Binding an exposed loop of a Xanthomonadaceae DUF600 protein

Let us begin with a leucine. It lay in a loop of our target, a DUF600 family protein from Xanthomonadaceae, and side chains from both the strands and the helix of a 71-residue minibinder gathered around it.

The target was this sequence: MLDAIAIQQAQERVVREVAACVTDVMEGEWGAREWKRIGLHAEIDTEGGRRISSQTSAIAAAPAQPLEDVDFRLSRAAKEALVALRETMREERGAWSSVLLTIEPSGRFSFDFSYEPPRRLAGDLLYSPLDGFLDRYKAETGAR

The starting binder was this one: SEILRDGNLIVEIIRFPFKNGSKRGRAIVRIKTKDGKLLEEKTIKSLKFPLTEEQKKLQLRMYRKKYPEVK

In silico complex, binder last:
């Protein structure tokens, strides 16, 4: 029987690997930015070969600059950590199809798993669970 | 940008390719009627281009189901 400790450790590995990716930006350079919140939405399907769909968001600013929502590339290690978490959870909680992960600079994190059929992997390519992520951050914190 | 049409239903996809040589980019998606009513607007963080004709047809079919009142 898989226990809660193994799941917690697998979650912490995902958080470390995802946070390590944040400076590997899709455009330009990370520069002097400091991130304030990380968001990841991932879908995983292993029934016909490994398929992963992901979207990323880093809410960040350089000193004295406005907040941005920055796209970053997930590493192979981060993707492997996500698959490992899913496998760790399989026997006890079932193999989830998608996850929304939020990471704070404090080290706090939140995983929101879904067992519904994955939407982007099923062809709903315009499904956008991270739409408005920056606006929500601003509303929650009062930041600019 | 791409325009997908089914009668009065329009799905507009505006592409912003990532400059690092990736096949991926951001998109702004607008679902609207032919007469200009904006039904939905959202940003897609990452979308692989180009979309196949099959993928385009599937998006239009999904939005047709979501907005059946738009003929």
């Amino acid at each position: 029987m898989l226990d809660a400790i193994a799941i917690q450790q697998a979650q912490e590995r995902v958080v470390r690997e995802v946070a390590a990716c944040v400076t590997d930006v899709m455009e330009g350079e990370w520069g002097a930015r400091e991130w304030k919140r990380i968001g990841l939405h991932a879908e995983i399907d292993t029934e016909g070969g490994r398929r992963i769909s992901s979207q990323t968001s880093a809410i960040a600013a350089a000193p004295a600059q406005p907040l941005e929502d920055v796209d970053f590339r997930l590493s192979r290690a981060a993707k492997e950590a996500l698959v490992a978490l899913r496998e760790t959870m399989r026997e006890e909680r079932g193999a989830w199809s998608s996850v929304l992960l939020t990471i704070e600079p404090s080290g706090r994190f939140s995983f929101d798993f879904s067992y519904e059929p994955p939407r982007r992997l099923a062809g709903d390519l315009l499904y956008s669970p991270l739409d408005g992520f920056l606006d929500r951050y601003k509303a929650e914190t009062g930041a600019r | 940008s791409e325009i997908l049409r089914d009668g009065n239903l329009i799905v507009e996809i505006i592409r912003f390719p990532f400059k690092n040589g990736s096949k991926r980019g951001r998109a702004i998606v607008r679902i609207k009627t032919k007469d200009g009513k904006l039904l939905e607007e959202k940003t897609i963080k990452s979308l692989k281009f180009p979309l196949t004709e099959e993928q385009k047809k599937l998006q239009l079919r999904m939005y047709r189901k979501k907005y059946p009142e738009v003929k």

Every binding verdict here was computed from predicted structures, and nothing was measured.

That leucine was Leu126, in a target stretch that also included Gly123, Asp124 and Leu125. Elsewhere on the site, the target offered Met26 and the acidic Glu27, Asp69 and Asp71. In each round, a script made mutations in the best design so far, which I will call the template.

Round one was K42R. Lys42, on the binder's fourth strand, lay against target Leu126 and hydrogen-bonded to its backbone. Predicted affinity fell steeply. The variant could not be placed reliably on the target. Arginine kept the charge, so its broader tip may have been a poor fit beside the loop.

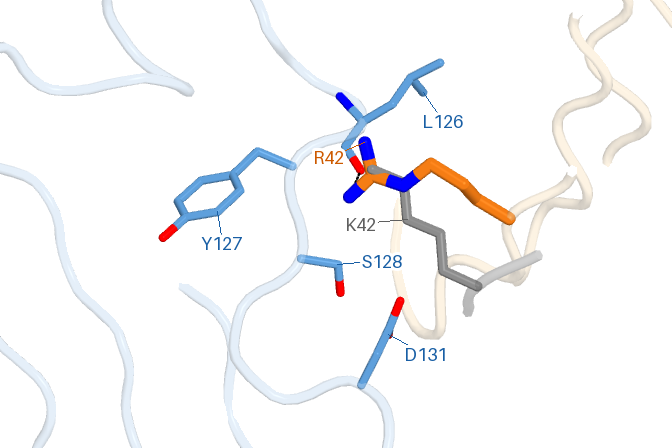
K42R is shown with the old side chain in gray, the new one in orange, and target Leu126, Tyr127, Ser128 and Asp131 in blue. Here and below, any dashes link polar atoms that lie close in one sampled model; the text follows the consensus of the predictions, so the two can differ.

Round two tried R26K+I44F. On the binder's third strand, Arg26 formed salt bridges with target Glu27 and Asp71, while on its fourth, Ile44 touched target Leu126. The predicted effect was strongly negative, and no dependable binding arrangement emerged. Weaker salt bridges or a crowding ring could each have been responsible.

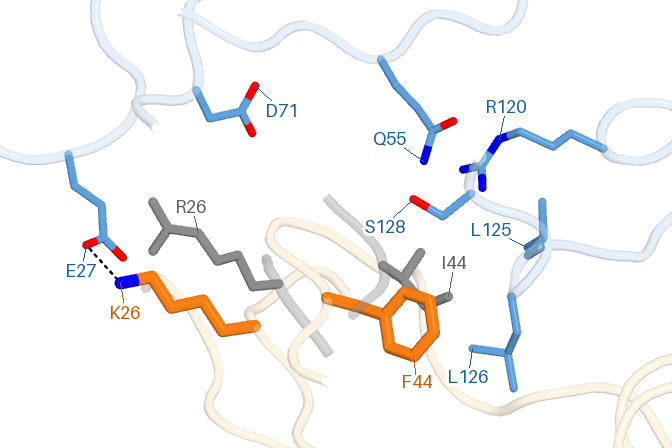
R26K+I44F is shown with target residues including Glu27, Asp71, Leu125 and Leu126.

In round three, K19R changed a binder loop lysine that only grazed target Glu27. It was predicted to be very harmful, leaving the binder's position uncertain. So faint a contact did not explain the loss.

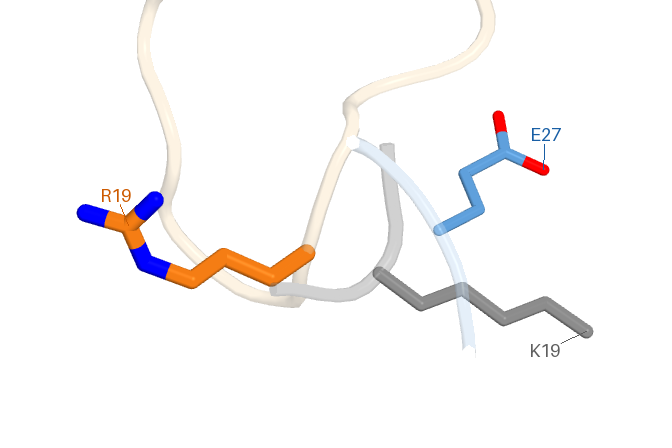
K19R appears beside target Glu27.

Round four brought I13W on the binder's second strand, where the isoleucine rested against target Leu126. Predicted affinity dropped sharply. Tryptophan reached target Leu125 as well as Leu126, but the binder shifted, and its Arg26 lost the salt bridge to target Asp71 while its Thr43 lost a backbone hydrogen bond to target Ser128. The large ring probably made room for itself at the expense of other contacts.

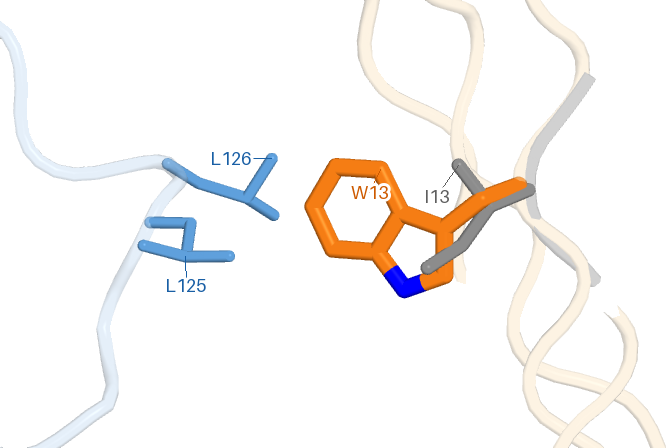
I13W is shown near target Leu125 and Leu126, with the old binder laid onto the new pose.

Round five was V29I, at a third-strand valine that also touched target Leu126. The predicted effect was large and negative. With no trustworthy placement to inspect, I can only suggest that the space around the leucine was too tight for an extra carbon.

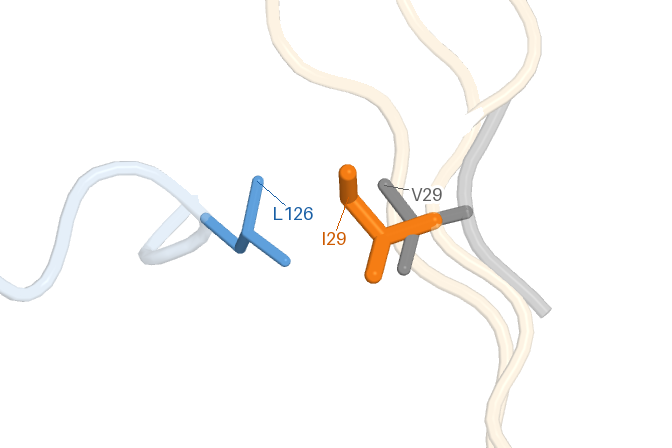
The V29I variant is laid onto the earlier pose beside target Leu126.

Round six combined V11F+K42F+M62H. Binder Val11, on the second strand, brushed target Leu126, Lys42 held that leucine's backbone, and the binder's helical Met62 leaned on target Asp124. Together the mutations were predicted to be very harmful, and the complex was poorly defined. Phenylalanine could not supply lysine's hydrogen bond, although any of the changes might have contributed.

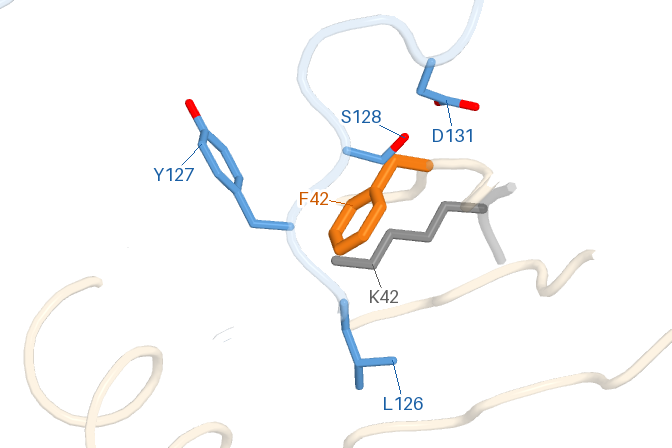
K42F is shown with target Leu126, Tyr127, Ser128 and Asp131.

Round seven, N20M+K42N+Q59L, changed side chains that hydrogen-bonded to the target's backbone. Asn20, in a binder loop, reached target Met26, Lys42 reached target Leu126, and Gln59, on the binder's helix, reached target Gly123 and Leu125. Predicted affinity fell a long way, with no clear docking position. Methionine and leucine lack polar tips, so lost hydrogen bonds were a plausible cause.

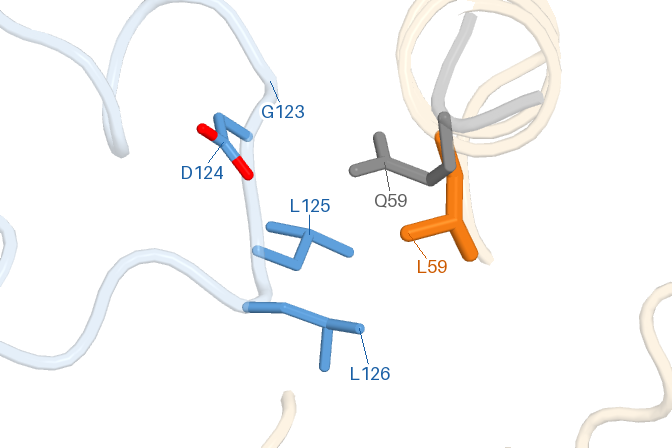
Q59L is shown against the target stretch from Gly123 to Leu126.

In round eight, K42I alone replaced the lysine bonded to target Leu126. The predicted effect was heavily negative, and the placement was again unreliable. Taken with round one, this suggested that neither positive charge nor hydrophobic bulk was enough, and that lysine's slender reach mattered.

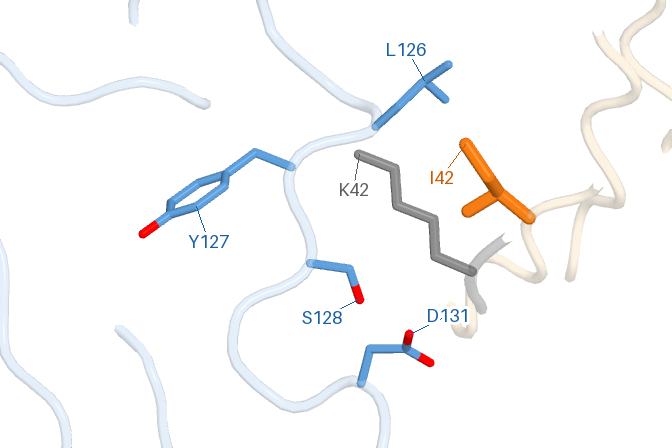
K42I appears with target Leu126, Tyr127, Ser128 and Asp131.

Round nine tried R26K+M62Q+Y63F. Binder Arg26 paired with target Glu27 and Asp71, while binder Met62 and Tyr63 met target Asp124 and Leu126, respectively. Predicted affinity fell drastically, and no credible pose appeared. Both variants carrying R26K had now fared badly, which cast suspicion on it without isolating it.

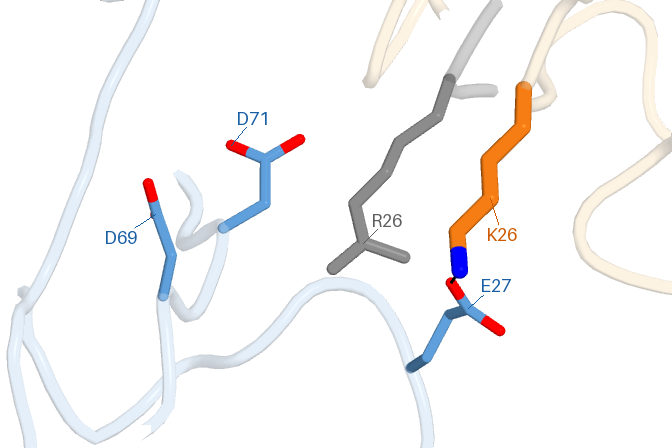
R26K is shown with target Glu27, Asp69 and Asp71.

Round ten was V11F+K19Y+L58T. Binder Val11 and Lys19 had marginal contacts with target Leu126 and Glu27, and Leu58, on the binder's helix, covered target Gly123. The set was predicted to be harmless but no real help, so the starting design remained the template. Phe11 now pressed on target Leu126, Tyr19 met target Met26 and hydrogen-bonded to Asp71, and Thr58 still touched target Gly123. However, binder Ile13 and Phe18 lost their packing on that same leucine, methionine and aspartate, so the gains may simply have replaced existing contacts.

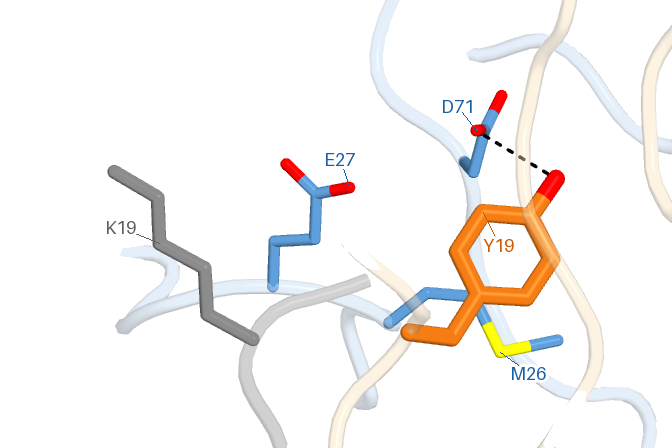
K19Y is shown near target Met26, Glu27 and Asp71, with the old binder laid onto the new pose.

Round eleven made F18Y, at a binder loop phenylalanine lying against target Met26, Glu27 and Asp71. Predicted affinity rose greatly, and this became the template. Tyr18 kept the packing on target Met26 and Asp71 and added a hydrogen bond to the aspartate, against which binder Arg26 and Lys45 now also packed. The likely advantage was a hydroxyl donor for the carboxylate, carried on a ring that already fitted.

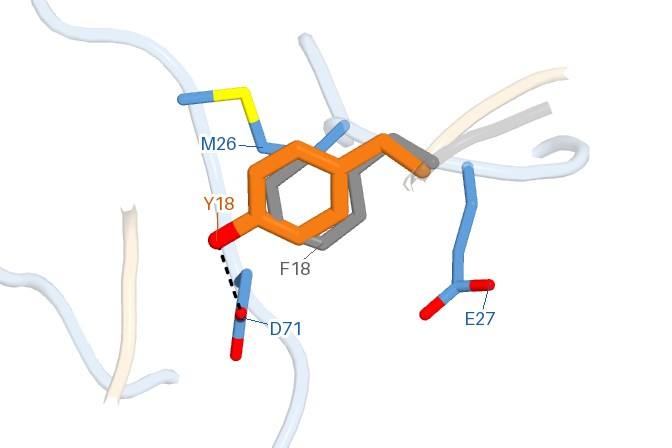
F18Y is shown with target Met26, Glu27 and Asp71.

Round twelve paired I13R+L58M, at binder residues touching target Leu126 and Gly123, respectively. The predicted effect was strongly negative. Met58 still covered target Gly123, but Arg13 found no lasting partner, and binder Lys42 stopped packing on target Leu126. Putting a charge into the leucine's hydrophobic surroundings seemed the likelier cause, though the mutations were not separated.

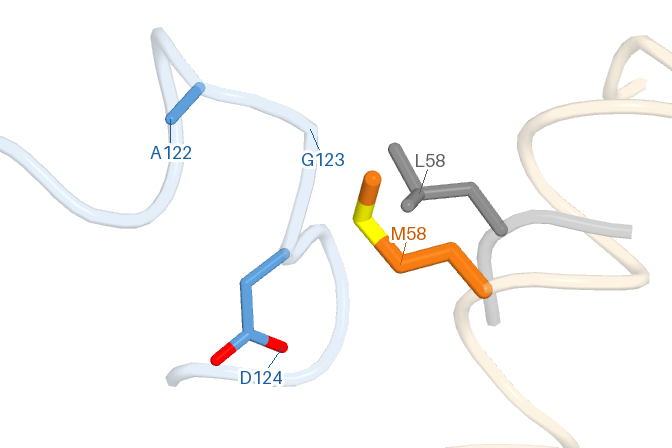
L58M appears beside target Ala122, Gly123 and Asp124.

Round thirteen altered the binder's fourth strand with E41N+K42G+L47R. Glu41 skimmed target Asp131, Lys42 engaged target Leu126 and Asp131, and Leu47 sat against target Leu125. The combination was predicted to be very harmful. The binder moved, its Asn41 made no stable contact, and its Gly42 and Arg47 scarcely reached the target leucines. The strand had probably lost much of its grip on the loop.

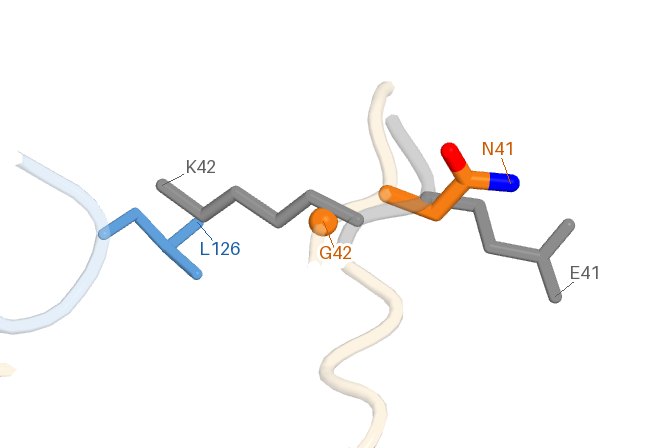
E41N+K42G is shown near target Leu126, with the old binder laid onto the new pose.

Round fourteen was I44V+L58K, where binder Ile44 touched target Leu126 and Leu58 touched target Gly123. The predicted effect was positive, and both mutations joined the template. Val44 kept its contact with a smaller side chain, while Lys58 still lay over target Gly123 and added a hydrogen bond to the backbone of target Ala122. Lysine can pack with its stem and donate with its tip, which may explain the gain, though the valine could have shared in it.

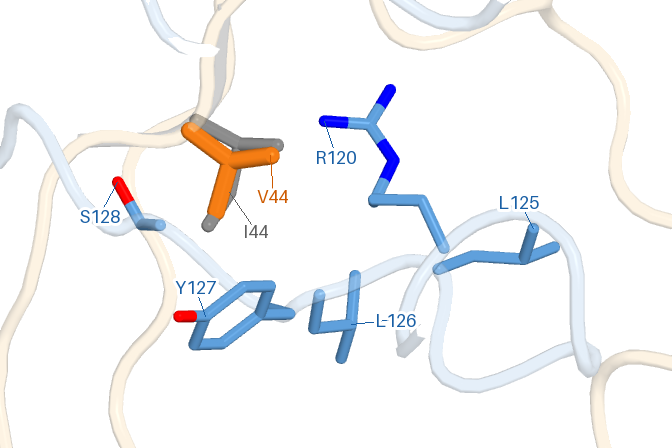
I44V is shown with target Arg120 and the stretch from Leu125 to Ser128.

In round fifteen, R26G replaced a binder arginine that, in this template, rested on target Asp71. Predicted affinity fell. Gly26 had no persistent contact, and binder Tyr18 lost its hydrogen bond to target Asp71, along with its packing there and on target Met26. The arginine may therefore have been helping to hold the tyrosine in place.

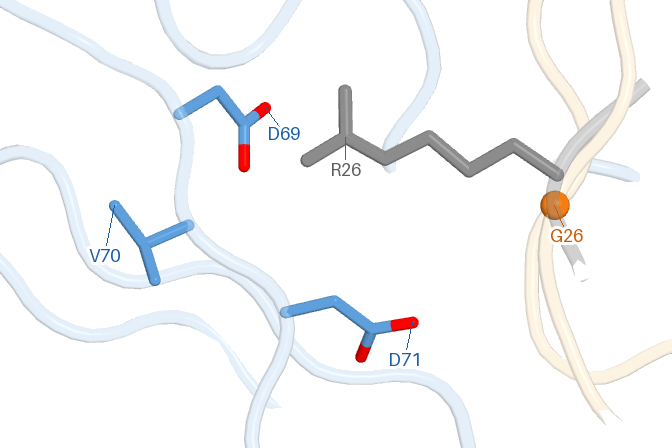
R26G is shown with target Asp69, Val70 and Asp71.

Round sixteen tried S46E, at a fourth-strand serine whose backbone hydrogen-bonded to target Arg120. The predicted effect was about neutral, and the template stayed as it was. Glu46 kept that bond and also touched target Gln55. Presumably a bond made through the main chain could survive this change of side chain.

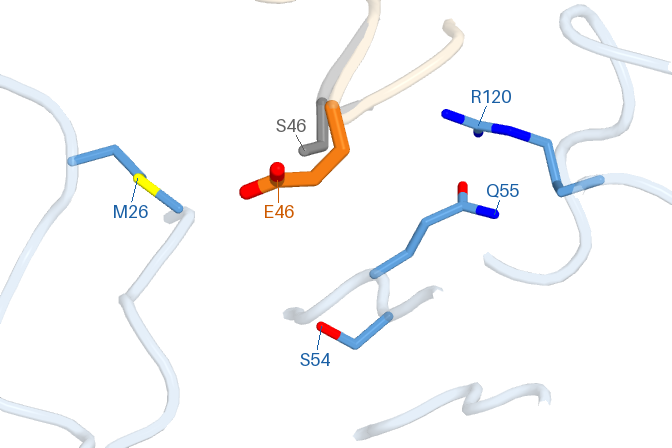
S46E appears with target Met26, Ser54, Gln55 and Arg120.

Round seventeen combined E2M+R15K+M62I. Glu2 and Arg15, on the binder's first and second strands, had no consistent target contact, while Met62 leaned on target Asp124. The set was predicted to be helpful and was carried forward. Ile62 kept that contact, and Met2 and Lys15 remained unengaged. Elsewhere, the backbone of binder Lys19 gained a hydrogen bond to target Glu27, and binder Asn20 packed on target Met26 and bonded to its backbone. That closer fit may have helped, but the contacts did not reveal which mutation produced it.

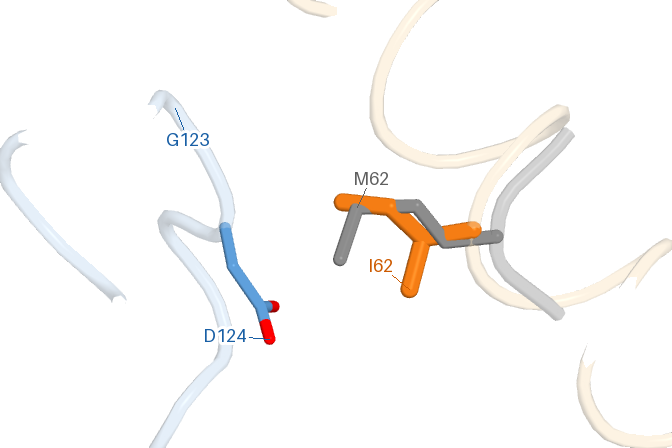
M62I is shown beside target Gly123 and Asp124.

Round eighteen was K42V+S46T. Binder Lys42 bonded to the backbone of target Leu126 and lay against it and Asp131, while the backbone of binder Ser46 bonded to target Arg120. Predicted affinity went down. Thr46 preserved its bond, but Val42 touched only target Asp131, and binder Leu51 lost contact with target Leu125. Given the earlier rounds, losing the lysine was the likelier explanation.

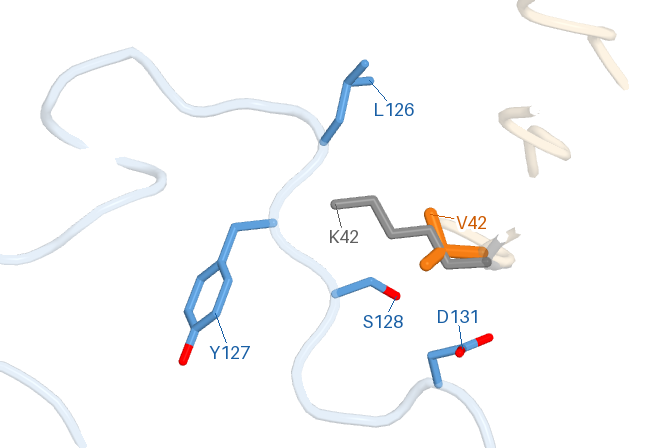
K42V is shown with target Leu126, Tyr127, Ser128 and Asp131.

The best design was therefore the template from round seventeen, carrying E2M+R15K+F18Y+I44V+L58K+M62I. Its predicted affinity was far above that of the start, and its interface was confidently modelled.

Its sequence was: SMILRDGNLIVEIIKFPYKNGSKRGRAIVRIKTKDGKLLEEKTVKSLKFPLTEEQKKKQLRIYRKKYPEVK

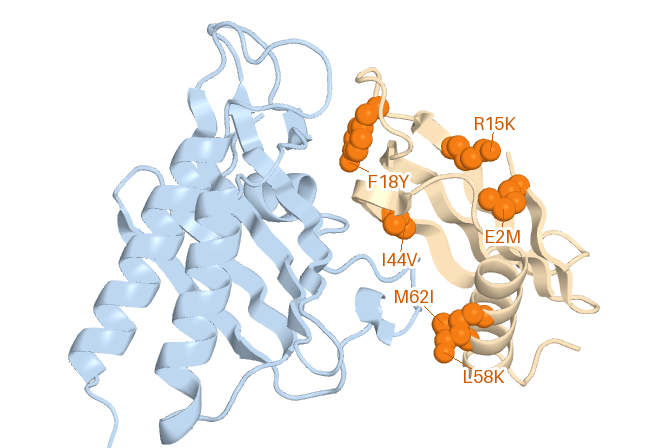
The whole final complex is shown with the target in pale blue, the binder in pale orange, and side chains that differ from the start as orange spheres.

So what did this target want? The predictions favored a close, largely hydrophobic cradle for target Leu126, built from binder Ile13, Val29, Val44 and Tyr63, with binder Leu47 and Leu51 against target Leu125 and Ile62 against target Asp124. Around it they favored long hydrogen-bond donors reaching the target's backbone, namely Lys42, Gln59 and Lys58, with the clearest evidence for Lys42. Binder positions 43 and 46 contributed through their own backbones.

At the acidic patch, the predictions favored a tyrosine at binder position 18 donating to target Asp71, with binder Arg26 and Lys45 forming salt bridges to target Asp69 and Asp71. They argued against extra bulk at binder positions 13 and 29, arginine at 19, stripping the side chain from 26, and every replacement tried for Lys42. Above all, they favored keeping the fit around the leucine while adding hydrogen bonds from positions that already packed against the target.